Editing a minibinder against a Reichenbachiella lipocalin-like protein

The target is a lipocalin-like domain-containing protein from Reichenbachiella.

Target sequence: MKKLNSKVKYTVLGLIAILVAVSMSSCDDETELEVKLFIEGTWNATSVTGGVSDDDGDGVSGTDEDPDWSITFNDDSYTVDGDAIIEGNGSYTVDGDKITLDPENGSPTSWKVEDINADYMRASYTDEGDDGSATIEIEFDKQ

Starting binder: KIFIILIFSKFKDAIDNNPDDIEEALKLLKEIISEDPDELSPAYIIILKFFIKILERKLKKSQ

Predicted structure:
């Protein structure tokens, strides 16, 4: 913007302030409601990205664009079909933007839901330690 | 640190499409999971399984 008169300036600033205020009205409880609203059903994994890095920023990552597995959530339980990287079957809970998977055989994991709607989900699991970090991110399409 | 760097080095070498390096990396990754699972966080176990899956798929294509 090279030059704006005062009327246009105030109109643009007003629209920005309204957008900021609307965004600030959202709270963490809305994310939990969205997860609970959409999570039930069968989700096909469409992309898995996994990586590790050390404290110096050196690392390696890989992406699988053709995962061959799905996960189904029903009531308090989940099942896994196919050759998944997630242990299952088991129970799950939702707390805020997190889904904790508690498999019948294995250790619980807690996944942050980065995005979810009626057709799509993206979730991640990060473990940050003194030696570095490990991150897995999975994208899903709803069946 | 040294353990994580060793894993990354072996995986990186295997990704450059050398079949002998792929088989060596697979052997190492599987041994790590089987020998000392209590020393690894769940995230590292999942990532090791993910790397194994990628390398096994890559080995199939190279045959």
């Amino acid at each position: 913007m090279k030059k704006l008169n005062s009327k246009v300036k105030y109109t643009v600033l007003g629209l920005i302030a309204i957008l900021v205020a609307v965004s600030m009205s959202s709270c963490d409880d809305e994310t939990e409601l969205e997860v609970k609203l959409f999570i039930e059903g069968t989700w096909n994994a469409t992309s898995v990205t996994g990586g590790v890095s050390d404290d110096d920023g050196d690392g390696v990552s890989g992406t699988d664009e053709d995962p061959d597995w799905s996960i189904t959530f029903n009531d308090d339980s989940y099942t896994v079909d196919g050759d998944a990287i997630i242990e299952g079957n088991g129970s799950y809970t939702v707390d805020g933007d997190k889904i904790t998977l508690d498999p019948e055989n294995g250790s619980p994991t807690s996944w942050k839901v980065e995005d979810i709607n009626a057709d799509y989900m993206r979730a991640s699991y990060t473990d940050e330690g003194d030696d570095g970090s490990a991150t897995i991110e999975i994208e899903f399409d709803k069946q | 640190k040294i353990f994580i760097i060793l894993i990354f080095s072996k995986f990186k070498d295997a990704i450059d499409n050398n079949p002998d390096d792929i088989e060596e990396a697979l052997k190492l990754l599987k041994e790590i999971i089987s020998e000392d699972p209590d020393e690894l966080s769940p995230a590292y176990i999942i990532i090791l399984k993910f790397f194994i899956k990628i390398l096994e798929r890559k080995l199939k294509k190279s045959q």

All structures and outcomes here are computed predictions for the binding interface, not measurements.

Taken on its own, F8I is predicted to favor binding. In the binder's first helix, F8 rests on target V52 and V60. Isoleucine keeps both and adds target S53, D58 and G59, while binder K12 gains a salt bridge to target D58. The smaller side chain probably lets the helix settle closer. This mutant becomes the reference, the design that further edits build on.

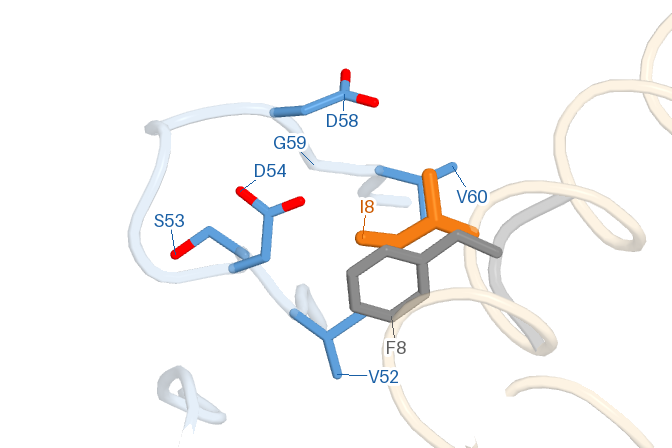
F8I, with the old side chain in gray, the new in orange, and target residues including V52, D58 and V60 in blue. Only one of the repeated predictions is pictured each time, with dashes for its possible hydrogen bonds; the text goes by what most predictions agree on, which may be fewer bonds.

The predicted outcome of S41A is no real change in binding. This loop serine hydrogen-bonds to target D127, which alanine only grazes, so the bond seems to contribute little. The reference keeps S41.

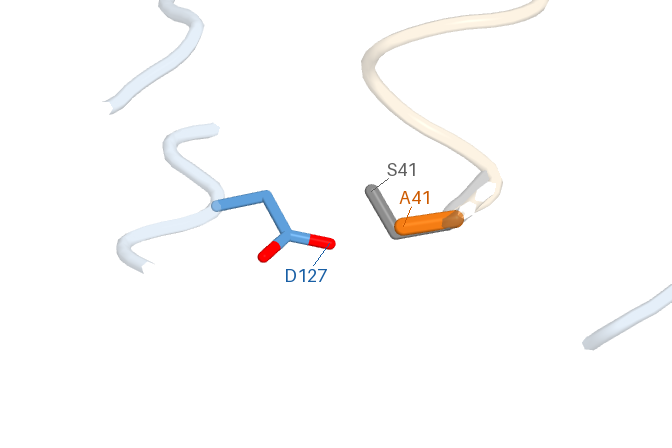
S41A beside target D127.

F11W, Y44E and I46Y modify the binder together, and its predicted affinity falls sharply. In the reference, F11 lies against target V60. On the binder's third helix, Y44 covers target V52 and A134, and I46 sits among target I85, W111, Y125 and I136. The mutant cannot be placed reliably, but added charge and polarity plausibly suit these greasy surfaces poorly.

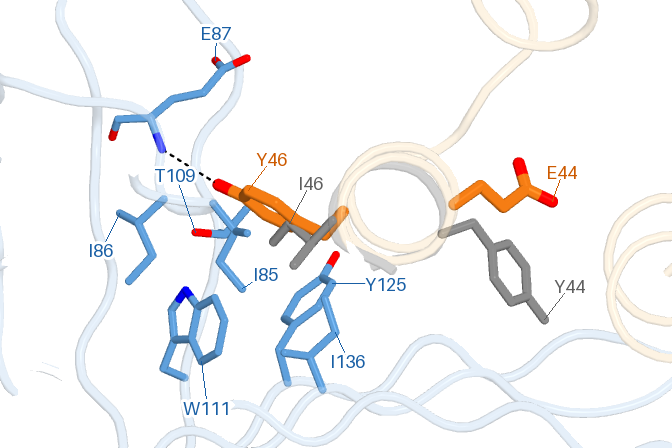
I46Y and Y44E, with target I85, W111, Y125 and I136.

With P42F, Y44V and I46R installed, the binder is expected to prove far inferior. P42 normally touches target T109 and Y125, and the mutant has no dependable pose to compare. An arginine in the hydrophobic site of I46 is a likely problem, though the edits cannot be separated.

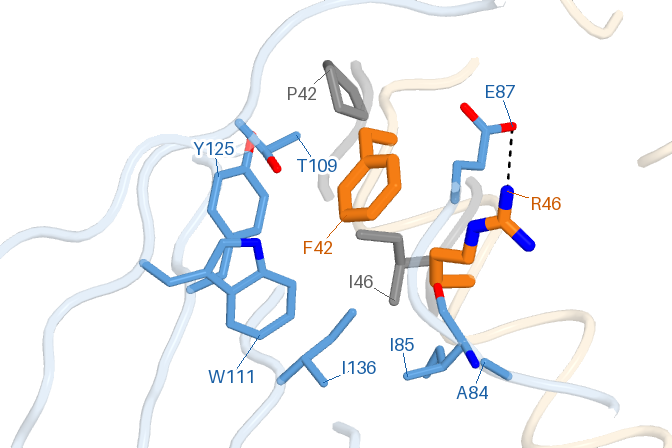
I46R and P42F, with target I85, T109, W111 and Y125.

Against the target, the K1D, I46F, I47A form is predicted to perform far worse than the reference. Binder K1 contacts target D131, and I47 lies across target G50, G51, V52 and I136. Glycines leave a strand's backbone exposed, and alanine may be too short to cover it. Without a trustworthy pose, that remains a guess.

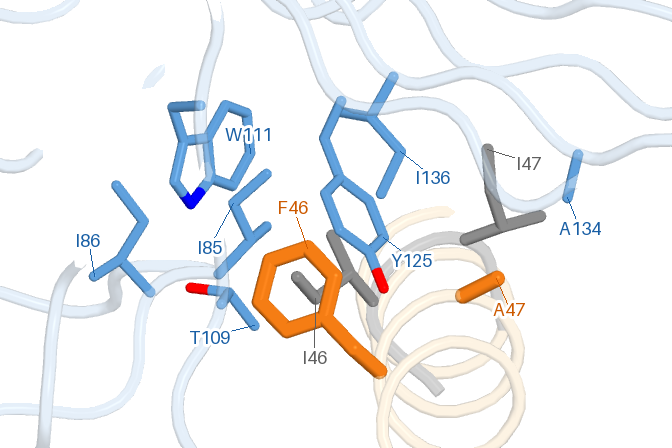
I46F and I47A, with target I85, Y125, A134 and I136.

By itself, I7L appears binding-neutral in the model. I7 only brushes target V52 and leucine makes no lasting contact, so little seems to be at stake. The reference is unchanged.

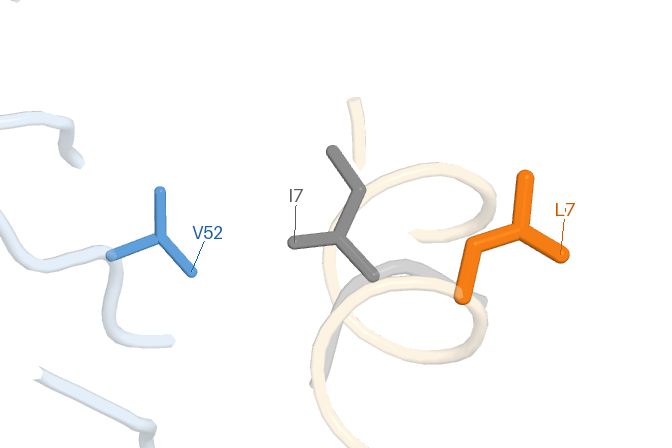
I7L near target V52.

The computed outcome of K1R, I4N and K53E is a loss of binding. R1 keeps the backbone hydrogen bond to target D131, while N4 trades packing against target D54, D131 and G132 for contacts with V52 and S53. K53 donates a hydrogen bond to the backbone of target D83, whereas glutamate puts negative charge near target D64 and D83. Repulsion is a reasonable, though not isolated, explanation.

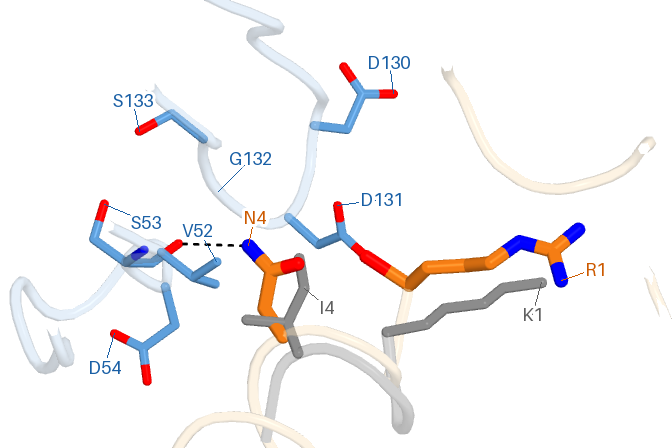
I4N and K1R, with target V52, S53, D54 and D131.

When the binder is modified through F51L, its predicted affinity falls. The ring of F51 reaches from the third helix to target V60, but leucine loses that contact and only skims target G50. The position apparently needs the longer reach.

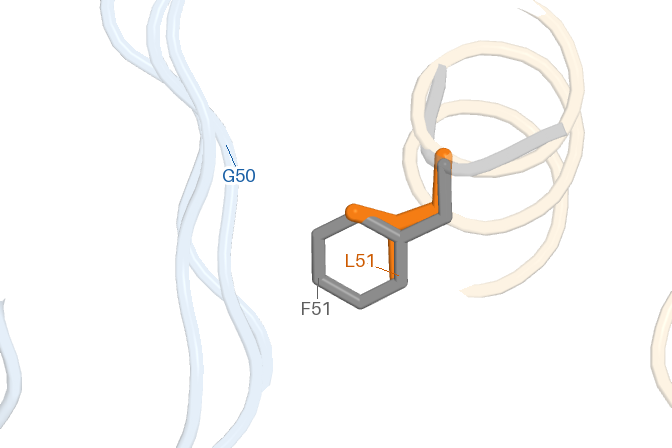
F51L near target G50, with the old binder superimposed on the new pose.

With Y44V and I46N in place, the binder is expected to be much weaker. No reliable pose emerges. Valine cannot reproduce the tyrosine side chain's hydrogen bonding, which goes to the backbone of target G132 and S133, and asparagine is probably too polar for the patch around target W111.

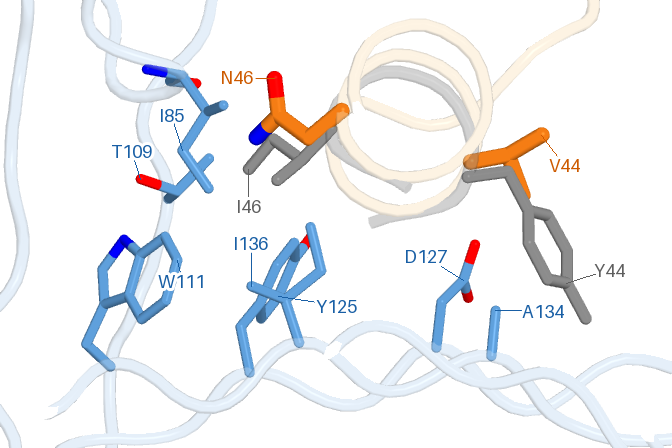
I46N and Y44V, with target I85, W111, Y125 and A134.

The I15F, I47Y, I54Q form performs far worse than the reference in the prediction. Binder I15 hardly reaches target V60, while I47 and I54 sit over target glycines, G50 and G51 for the former and G62 for the latter. Larger or more polar groups may fit badly there, but the mutant's placement is too uncertain to tell.

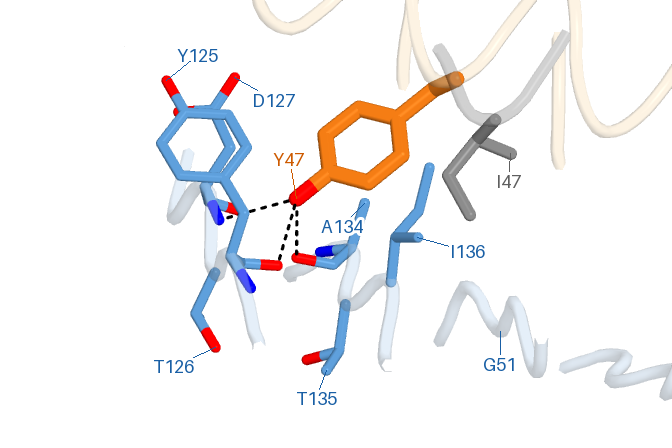
I47Y, with target G51, Y125, A134 and I136.

Taken together, I4V, I5K and K61A are predicted to favor binding. I5 has no stable partner, but lysine forms salt bridges with target D54, D55 and D56. V4 keeps target D54 while giving up D131 and G132, and binder position 61 stays off the interface. Matching the acidic stretch is the likeliest benefit, although I5K is not tested alone. All three edits join the reference.

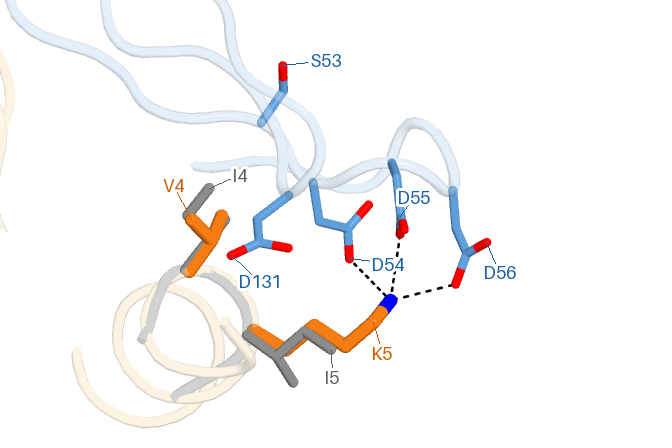
I4V and I5K near target D54, D55 and D56, with the old binder superimposed on the new pose.

The modelled outcome of A14G and F50L is a gain in binding. Binder position 14 has no steady contact either way. L50 retains target V48, T49, G50 and D64 but releases G62 and T63, and binder F11 now reaches target G62. Leucine may make room for its neighbors, though the glycine could contribute too. Both edits are carried forward.

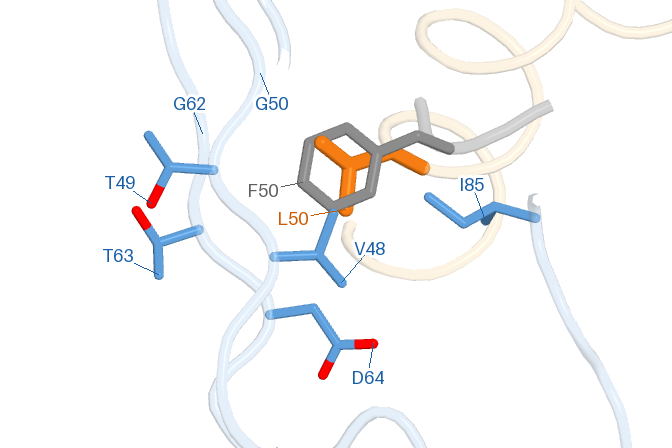
F50L, with target V48, T49, G50, G62 and D64.

V4Q, I46V and F51L alter the binder next, and its predicted affinity drops steeply. Q4 still touches target D54, but V46 loses target W111 and Y125, and L51 loses target V52, V60 and S61. The salt bridge from binder K49 to target E87 also disappears. Shortening both hydrophobic side chains likely leaves the interface underpacked, in line with F51L alone.

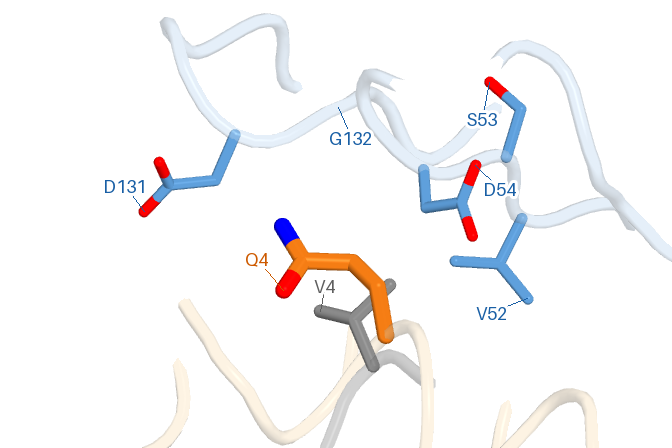
V4Q, with target S53, D54 and D131.

With I46F and R57K installed, the binder is expected to prove equivalent. F46 keeps the isoleucine's partners and adds target T109. Like arginine, K57 pairs with target D64 and hydrogen-bonds to the backbone of target D66. Both swaps preserve the local chemistry, and neither is adopted.

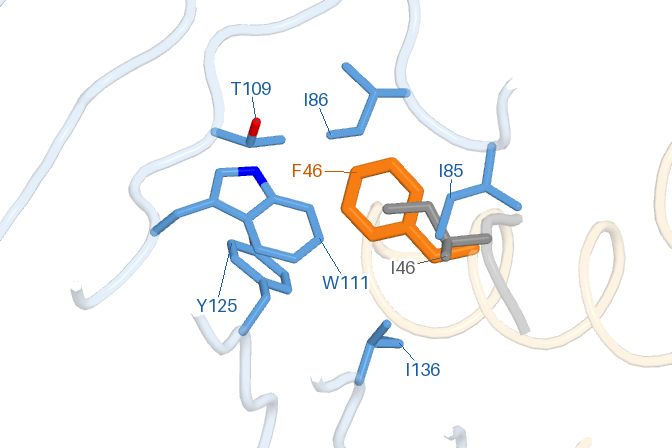
I46F, with target I85, T109, W111, Y125 and I136.

Against the target, the I8G, F11H, L50F form is predicted to fare far worse than the reference. It has no convincing pose. Earlier references accommodate F50, so suspicion falls mainly on stripping hydrophobic cover from target V60 at binder positions 8 and 11. Glycine may also loosen the helix.

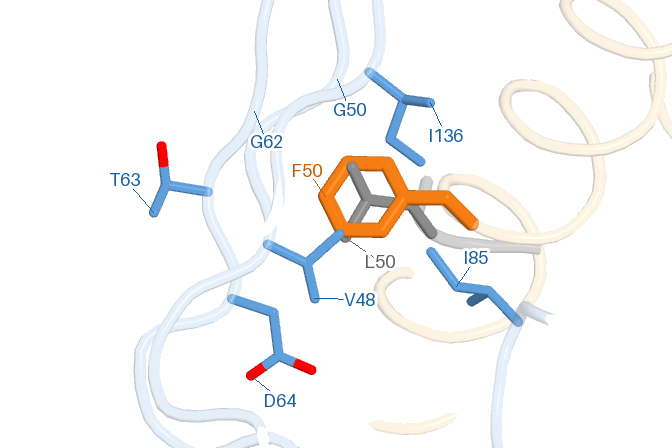
L50F, with target V48, G50, G62 and D64.

As a pair, Y44V and K53Y are predicted to strongly disfavor binding. V44 scarcely reaches target A134, which Y44 rests on. In the current reference, K53 forms a salt bridge with target D64 and a hydrogen bond to the backbone of target P67, whereas Y53 merely leans on that aspartate. Either loss could matter.

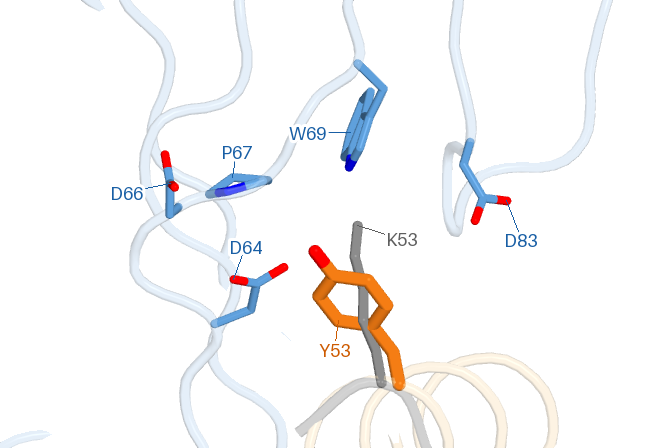
K53Y, with target D64, P67 and D83.

The predicted outcome of P37G and I46F is essentially unchanged binding, so the reference stays. Binder position 37 sits in a loop without steady target contact. F46 again adds target T109 while binder I47 loses target V52, perhaps an even trade. This tolerance suggests that I47A or K1D drives the earlier large loss involving I46F.

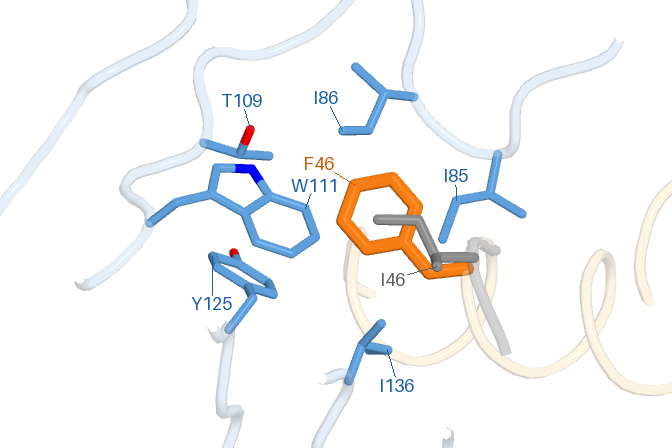
I46F among target I85, T109, W111, Y125 and I136.

The best design carries I4V, I5K, F8I, A14G, F50L and K61A. It is predicted to bind far better than the start, with a confidently modelled interface.

Final binder: KIFVKLIISKFKDGIDNNPDDIEEALKLLKEIISEDPDELSPAYIIILKLFIKILERKLKASQ

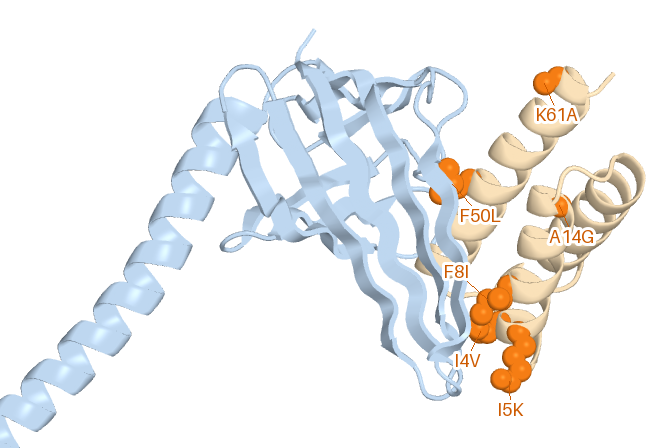
The final complex, with the target in pale blue, the binder in pale orange, and side chains that differ from the start as orange spheres.

The predictions favor a hydrophobic center laid across the target's strands. Binder I8, F11 and F51 cover the area around target V60, with isoleucine preferred to phenylalanine at 8 and phenylalanine to leucine at 51. Binder I47 and L50 cover the strand around target G50, and position 46 takes isoleucine or phenylalanine against target I85, W111, Y125 and I136. Binder Y44 is worth keeping, since every mutant replacing it fares far worse, though always alongside other edits.

Around that center, the predictions favor positive charge: binder K5 and K12 for the target's aspartates from D54 to D58, K49 for target E87, and K53 plus arginine or lysine at 57 for target D64. Mostly on the evidence of combined edits, they argue against placing acidic side chains near those carboxylates, putting polar or charged groups in the hydrophobic center, or shortening the side chains at binder positions 46, 47 and 51.